User: The target is a CARD domain-containing protein from Cyprinodontoidei: SEEILTQLLDGLEADGIFKRSEKEEILQKNPIRANKARDTIDAVMKKGQRACRLMIKRLHQIDPTLSNQLSLSSDSSDLG
The starting design is a 75-residue minibinder: SNPYIKAMTRLEKIEYAEILKKVIKAAGKLLKENKEAVENGAPPEKIMSDGNFKFVSAVYNQGKIVRQELKEELA

Predicted complex (target, then binder):
């Protein structure tokens, strides 16, 4: 699961959604108190619909089973 | 408070709120399935340590927070 978040953050940085400093802040927080999943999702959802759509696309590449369980890619594709 | 939300047009806020509603519903269904599994005897520590559970919980909780902010901006 930590691999999922790292891969997601790398992809979103490449997409221009996160600056390197934002990714490093999430990854380098105190691991005892950190919730990397929460921090990542909070940052993505605060950046808006396009960021959320790109996260879903990257999640589908990384973990298609989880993406399908959330039904996120089919909502985007079917509506679009 | 969120500068990205403040920068959205009204139409963008409406569209994003609808996407978040669907995402929250899907995440909530998965969390409900986990809750029912625990009630039926699945060990909670196995479920709560699962990386997918943490990810889905974050989607659900943060989605609700952002959707509420969008609703307040639209009011």
């Amino acid at each position: 699961s930590e691999e999922i978040l790292t891969q997601l953050l790398d992809g979103l940085e490449a997409d221009g959604i996160f600056k390197r400093s934002e990714k490093e802040e999430i990854l380098q927080k105190n691991p005892i108190r950190a919730n990397k999943a929460r921090d990542t999702i909070d940052a993505v959802m605060k950046k808006g619909q396009r960021a959320c759509r790109l996260m879903i696309k990257r999640l589908h590449q990384i973990d298609p089973t989880l993406s399908n369980q959330l039904s996120l890619s089919s909502d985007s594709s079917d509506l679009g | 408070s969120n500068p990205y939300i403040k920068a959205m047009t009204r139409l963008e806020k409406i569209e994003y709120a609808e996407i978040l509603k669907k995402v929250i519903k899907a995440a909530g269904k998965l969390l409900k399935e986990n809750k029912e599994a625990v009630e039926n005897g699945a060990p909670p520590e196995k479920i709560m340590s699962d990386g997918n559970f943490k990810f889905v919980s974050a989607v659900y909780n943060q989605g609700k927070i952002v959707r509420q902010e969008l609703k307040e901006e639209l009011a």
How does it sit on the target?

Expert: Mainly through its second and third helices. On helix 3, F55 lies among target L5, L8, I41, L59 and L66, and Q62 hydrogen-bonds to target D42. On helix 2, Y16 hydrogen-bonds to the backbone of target M45, while A26 and L30 cover target L70. Near the binder's N-terminus, N2 and Y4 meet target K46. Every structure and binding outcome here is computed, not measured.

User: Take that as the template, to be replaced whenever a variant beats it. Is the substitution I19Q good or bad for predicted binding?

Expert: Bad. Binder I19 rests against target Q49, and with glutamine there the complex has no reliable placement. A nonpolar side chain may suit this spot better.

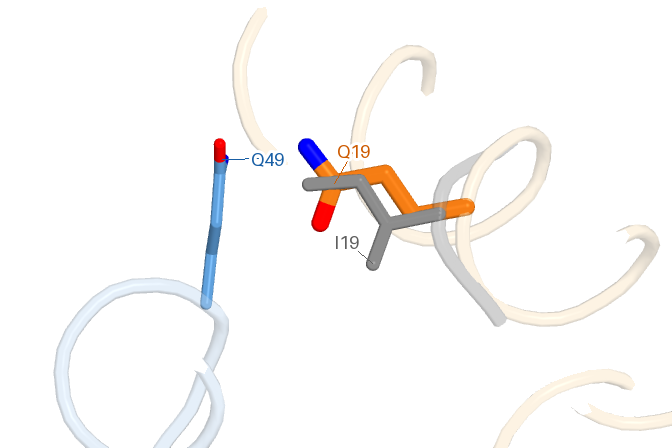
I19Q overlaid on the template's pose near target Q49, with the old side chain gray, the new one orange and the target's residues blue. Each close-up shows one of several predicted models, with close polar atoms joined by dashes; the text counts only contacts that most of the models share.

User: Pick the word for the predicted binding of N2M/K22Y: stronger or weaker?

Expert: Weaker. Binder N2 hydrogen-bonds to the backbone of target K46, while binder K22 has no steady partner. Methionine's side chain cannot donate such a bond, but the variant's pose is uncertain and neither substitution can be singled out.

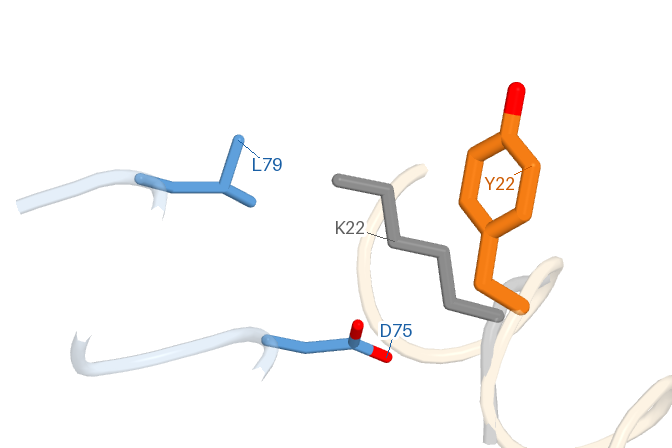
K22Y overlaid on the template's pose, with target D75 and L79.

User: Weaker or stronger in the predictions: the binder with N52D?

Expert: Weaker. N52, on helix 3, touches target L66. The variant's contacts are unclear, though aspartate might be repelled by nearby target D63.

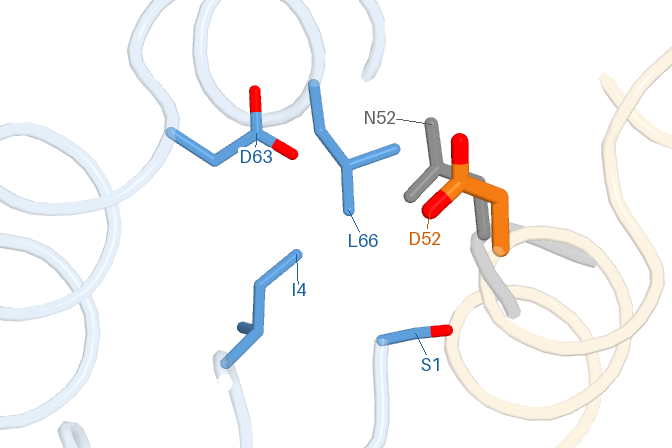
N52D with target S1, I4, D63 and L66.

User: True or false: Y16E/V59T is expected to bind less tightly than the template.

Expert: True, and no dependable pose emerges. In the template, Y16 lies across target M45, G48, Q49 and C52, and binder V59 meets target I41. Both substitutions reduce nonpolar surface, so either could be responsible.

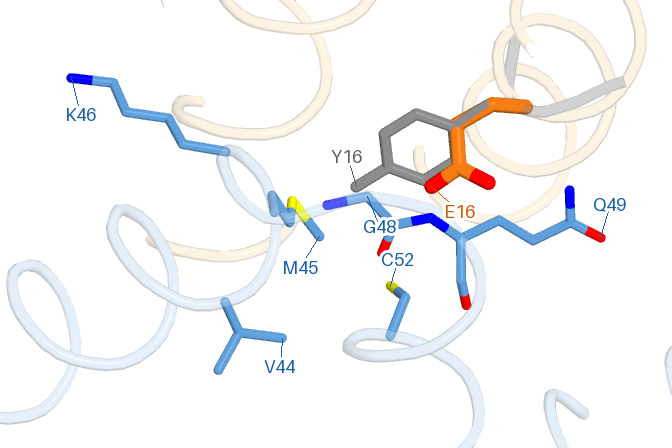
Y16E overlaid on the template's pose, with target M45, G48, Q49 and C52.

User: Is E12M/A58Q predicted to improve on the template?

Expert: No, it is a large step backward. Binder E12 only grazes target Q49, whereas binder A58 nestles against target A37, R38 and I41. Glutamine may crowd that space, although an unsettled pose and a paired substitution leave this unproven.

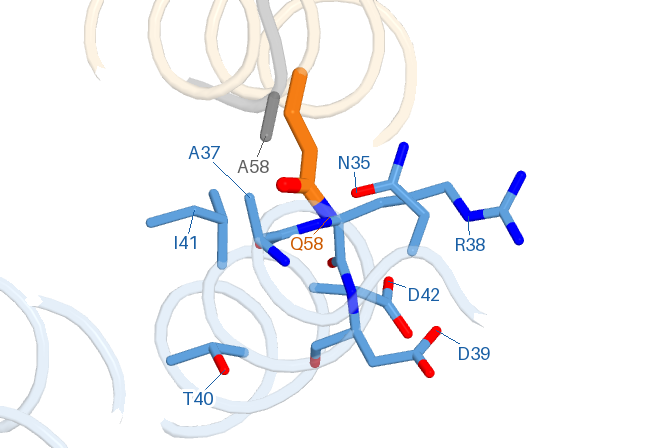
A58Q overlaid on the template's pose, with target A37, R38 and I41.

User: True or false: K54D would outperform the template in modelled binding.

Expert: True, by a wide margin, and this variant becomes the template. K54, on helix 3, only brushes target A37. The aspartate forms a salt bridge with target R33 and touches target A34, while binder F55 gains contact with target I4. Removing a positive charge beside the arginine plausibly relieves repulsion.

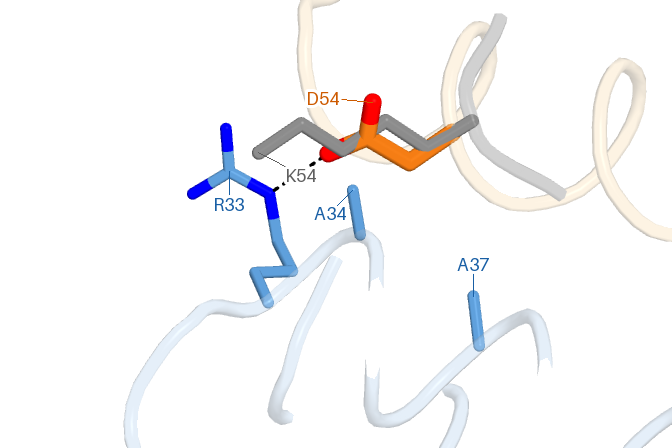
K54D with target R33, A34 and A37.

User: Good or bad for computed binding: D54F/V66E?

Expert: Very bad, with no trustworthy pose. Phenylalanine cannot keep the salt bridge to target R33, and glutamate puts a charge where binder V66 covers the nonpolar target M45. This pair alone cannot show which matters more.

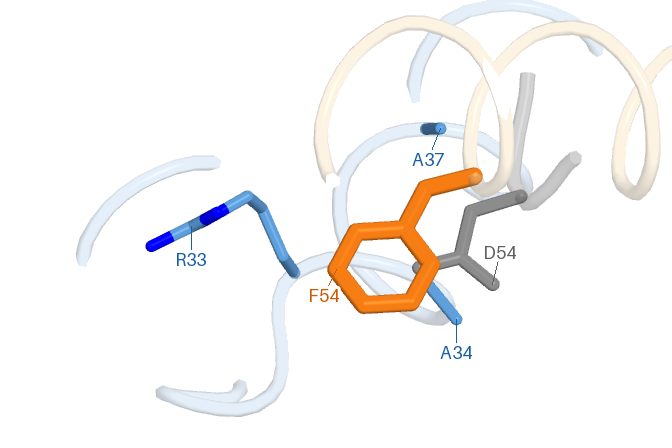
D54F with target R33, A34 and A37.

User: Which word fits the expected binding of Y16E/K22Y: stronger or weaker?

Expert: Much weaker, and the binder cannot be placed with confidence. Binder K22 has no stable contact to lose, but Y16E removes the ring and the hydroxyl that engage the target around M45. That makes it the likelier cause, though it is not isolated.

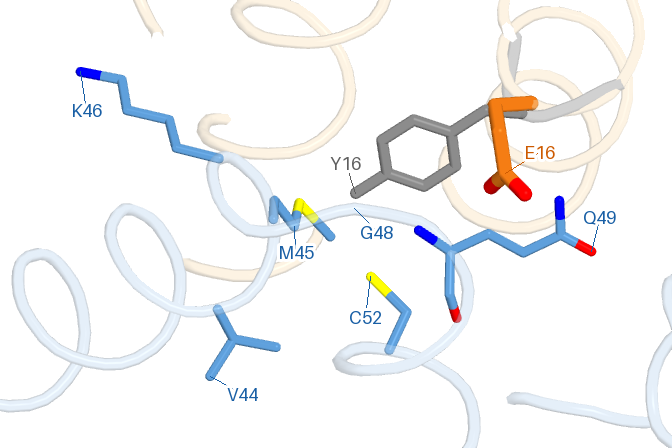
Y16E overlaid on the template's pose, beside target M45, K46, G48 and Q49.

User: Weaker or stronger, as modelled: the binder with D54Y?

Expert: Neither, so the template keeps D54. Tyrosine lies against target R33 and A34 without a salt bridge. The tie suggests that K54D helps largely by removing lysine. It also shows that a ring fits here, casting suspicion on V66E in the D54F/V66E pair.

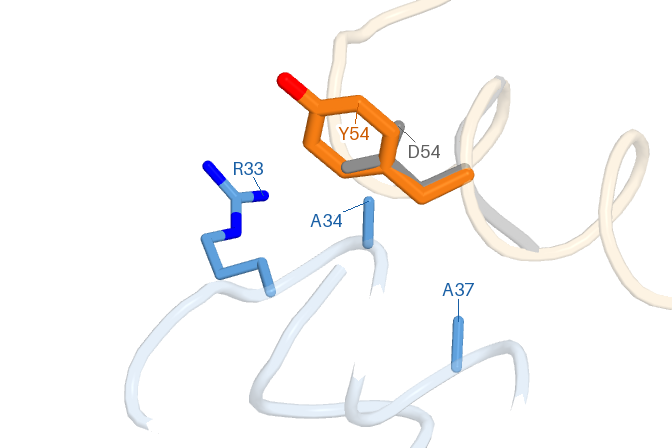
D54Y with target R33, A34 and A37.

User: True or false: F55W is predicted to bind less tightly than the template.

Expert: True, far less tightly. Binder F55 sits in a hydrophobic pocket of target I4, L8, I41, L59 and L66. Tryptophan loses target I4, L59 and L66 and meets L5, A37 and T40 instead, while binder A58 shifts from target A37 to R38. The larger ring seems too bulky to sit the same way.

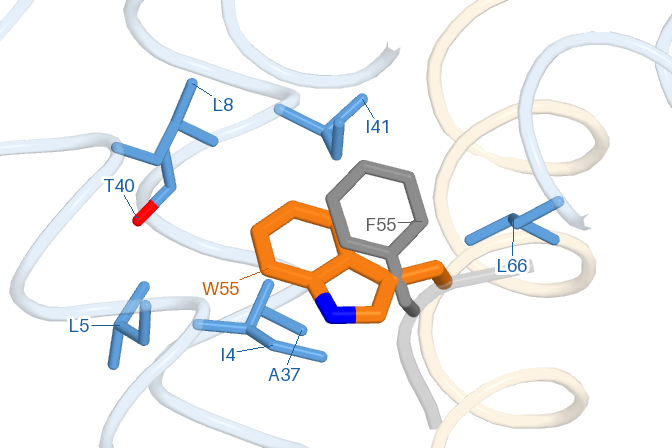
F55W with target I4, L5, L8, A37, T40, I41 and L66.

User: Do the predictions make Y4W/L20Y an improvement?

Expert: No, a major setback. Binder Y4 hydrogen-bonds to target K47, but tryptophan moves onto target G48 and the backbone of M45, contacts that binder Y16 loses. Binder L20 rests on target M45, which tyrosine only skims. New contacts elsewhere do not compensate. Competition with Y16 or a poor fit at position 20 could explain it.

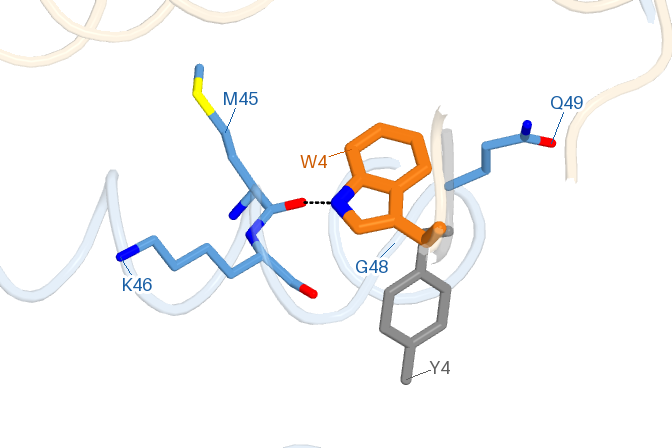
Y4W with the old binder overlaid on the new pose, near target M45, K46, G48 and Q49.

User: True or false: I19N/V56W would beat the template in computed binding.

Expert: False, it would fall far short. N19 trades isoleucine's packing for a hydrogen bond to target Q49 and touches target L79. Binder V56 meets target L70, and tryptophan also reaches L59 and L66. However, binder F55 loses target I4 and L66, and binder L30 loses target L70. Added bulk may displace these neighbours, and polarity at position 19 may also hurt.

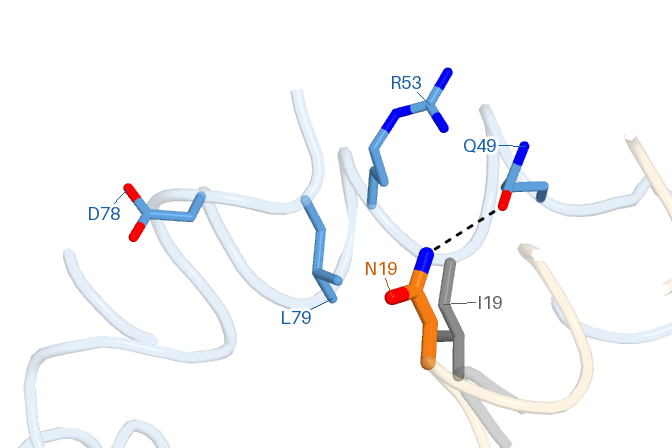
I19N with target Q49, R53, D78 and L79.

User: Is D54N good or bad for predicted binding?

Expert: Neither, and D54 stays. Asparagine keeps the contact with target A34 and gives up the salt bridge to target R33. With aspartate, tyrosine and asparagine about level, avoiding lysine appears to matter more than supplying a negative charge.

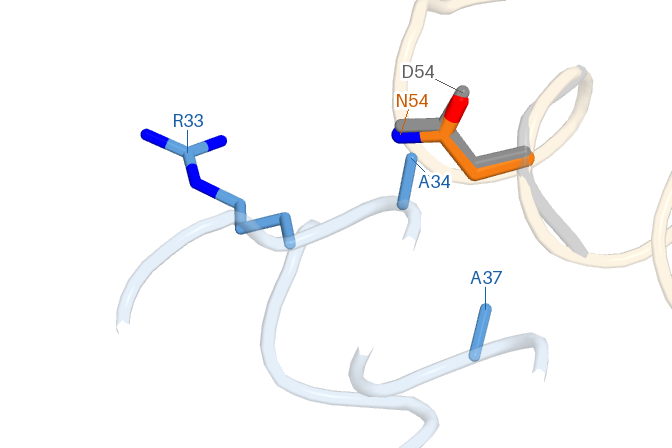
D54N with target R33, A34 and A37.

User: Choose a word for the modelled binding of I19Y/F55I: stronger or weaker?

Expert: Stronger, and both substitutions join K54D in the template. Y19 keeps target Q49 and extends to C52 and R53. I55 holds target I4 and L59 but no longer reaches L8, I41 or L66. Elsewhere, binder K22 meets target L72, binder D50 forms a salt bridge with target R33, and binder N52 hydrogen-bonds to target D63. Binder Y16 and Q62 lose target C52 and I41, respectively. The ring's reach and a smaller pocket residue may let the helices settle better, but their contributions cannot be separated.

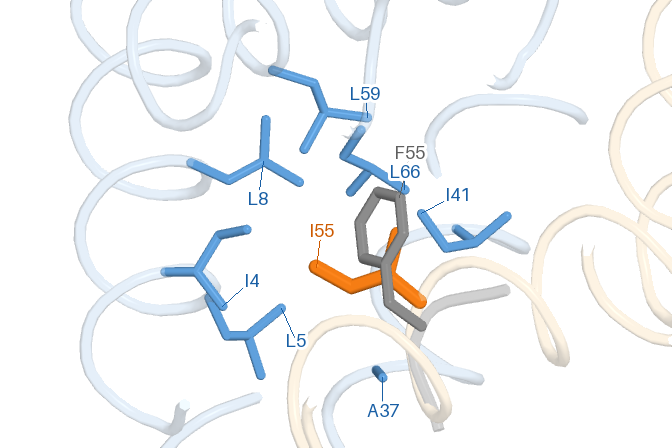
F55I with target I4, L8, I41, L59 and L66.

User: Is the binder with G51E expected to be weaker or stronger?

Expert: Neither, so G51 remains. Glycine hardly reaches target I4 and R33. Glutamate contacts both and hydrogen-bonds to the backbone of target S1, but binder D50 loses its salt bridge to target R33. The gains and the loss may cancel.

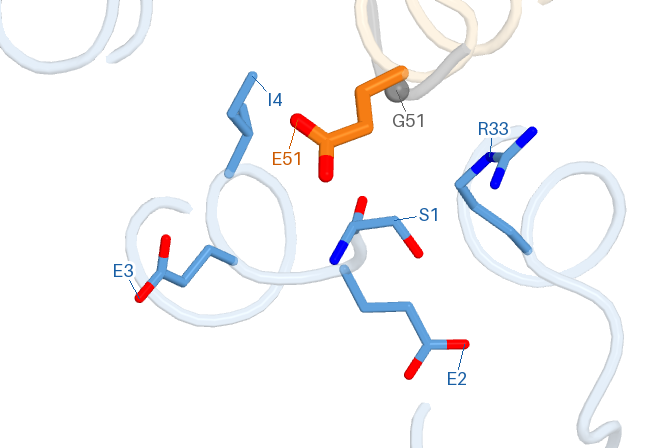
G51E with target S1, I4 and R33.

User: True or false: I14K binds less tightly than the template in the predictions.

Expert: False, they are roughly equal, and the template stands. Neither side chain at this helix 2 position makes steady contact with the target, which probably explains the tolerance. Binder K22 slips off target L72 at no evident cost.

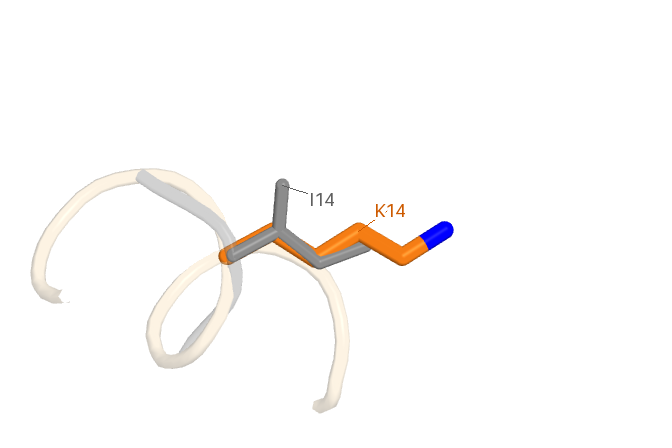
I14K, with no target residue close enough to draw.

User: Is Y19F predicted to be an improvement on the template?

Expert: No, it is about equal, so Y19 is kept. Phenylalanine covers the same target Q49, C52 and R53, suggesting that the hydroxyl adds little. Binder Y16 regains target C52, while binder K22 loses target L72.

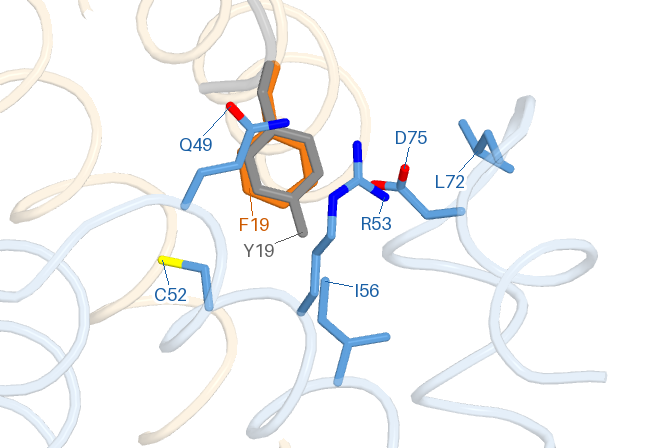
Y19F with target Q49, C52 and R53.

User: Which design comes out best overall?

Expert: The one carrying I19Y/K54D/F55I, which has a confidently modelled interface and is predicted to bind far better than the start: SNPYIKAMTRLEKIEYAEYLKKVIKAAGKLLKENKEAVENGAPPEKIMSDGNFDIVSAVYNQGKIVRQELKEELA

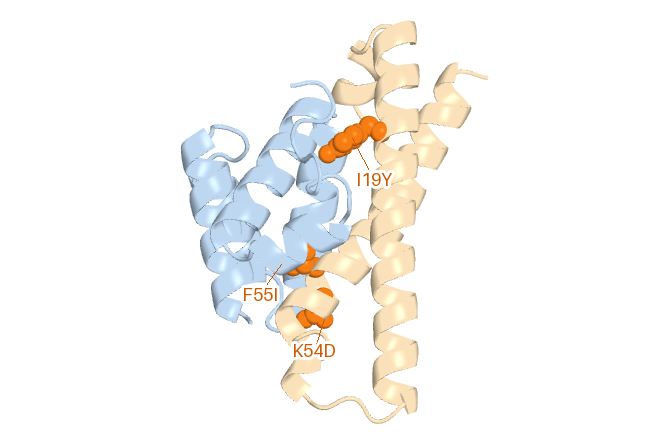
The whole final complex, with the target pale blue, the binder pale orange and the I19Y/K54D/F55I side chains as orange spheres.

User: What does this target want from a binder?

Expert: The predictions favor a nonpolar core of modest bulk with compatible polar residues around it. On helix 3, position 55 faces the pocket at target I4 and L59, where isoleucine or phenylalanine fits and tryptophan fares badly. Binder position 54, beside target R33, accepts aspartate, asparagine or tyrosine, and lysine is the residue to avoid. Binder position 52, near target D63, prefers asparagine to aspartate.

On helix 2, the best predicted designs pair I55 with an aromatic ring at position 19, spread over target Q49, C52 and R53. Glutamine there does worse than isoleucine, while binder position 14 tolerates lysine.

The predictions also favor keeping binder N2, Y4, Y16 and L20 around target M45 and K46, a small A58 against target I41, and valines at binder positions 56, 59 and 66, although that evidence comes only from paired substitutions. They argue against adding charge to these nonpolar patches, or bulk that gains contacts by displacing its neighbours.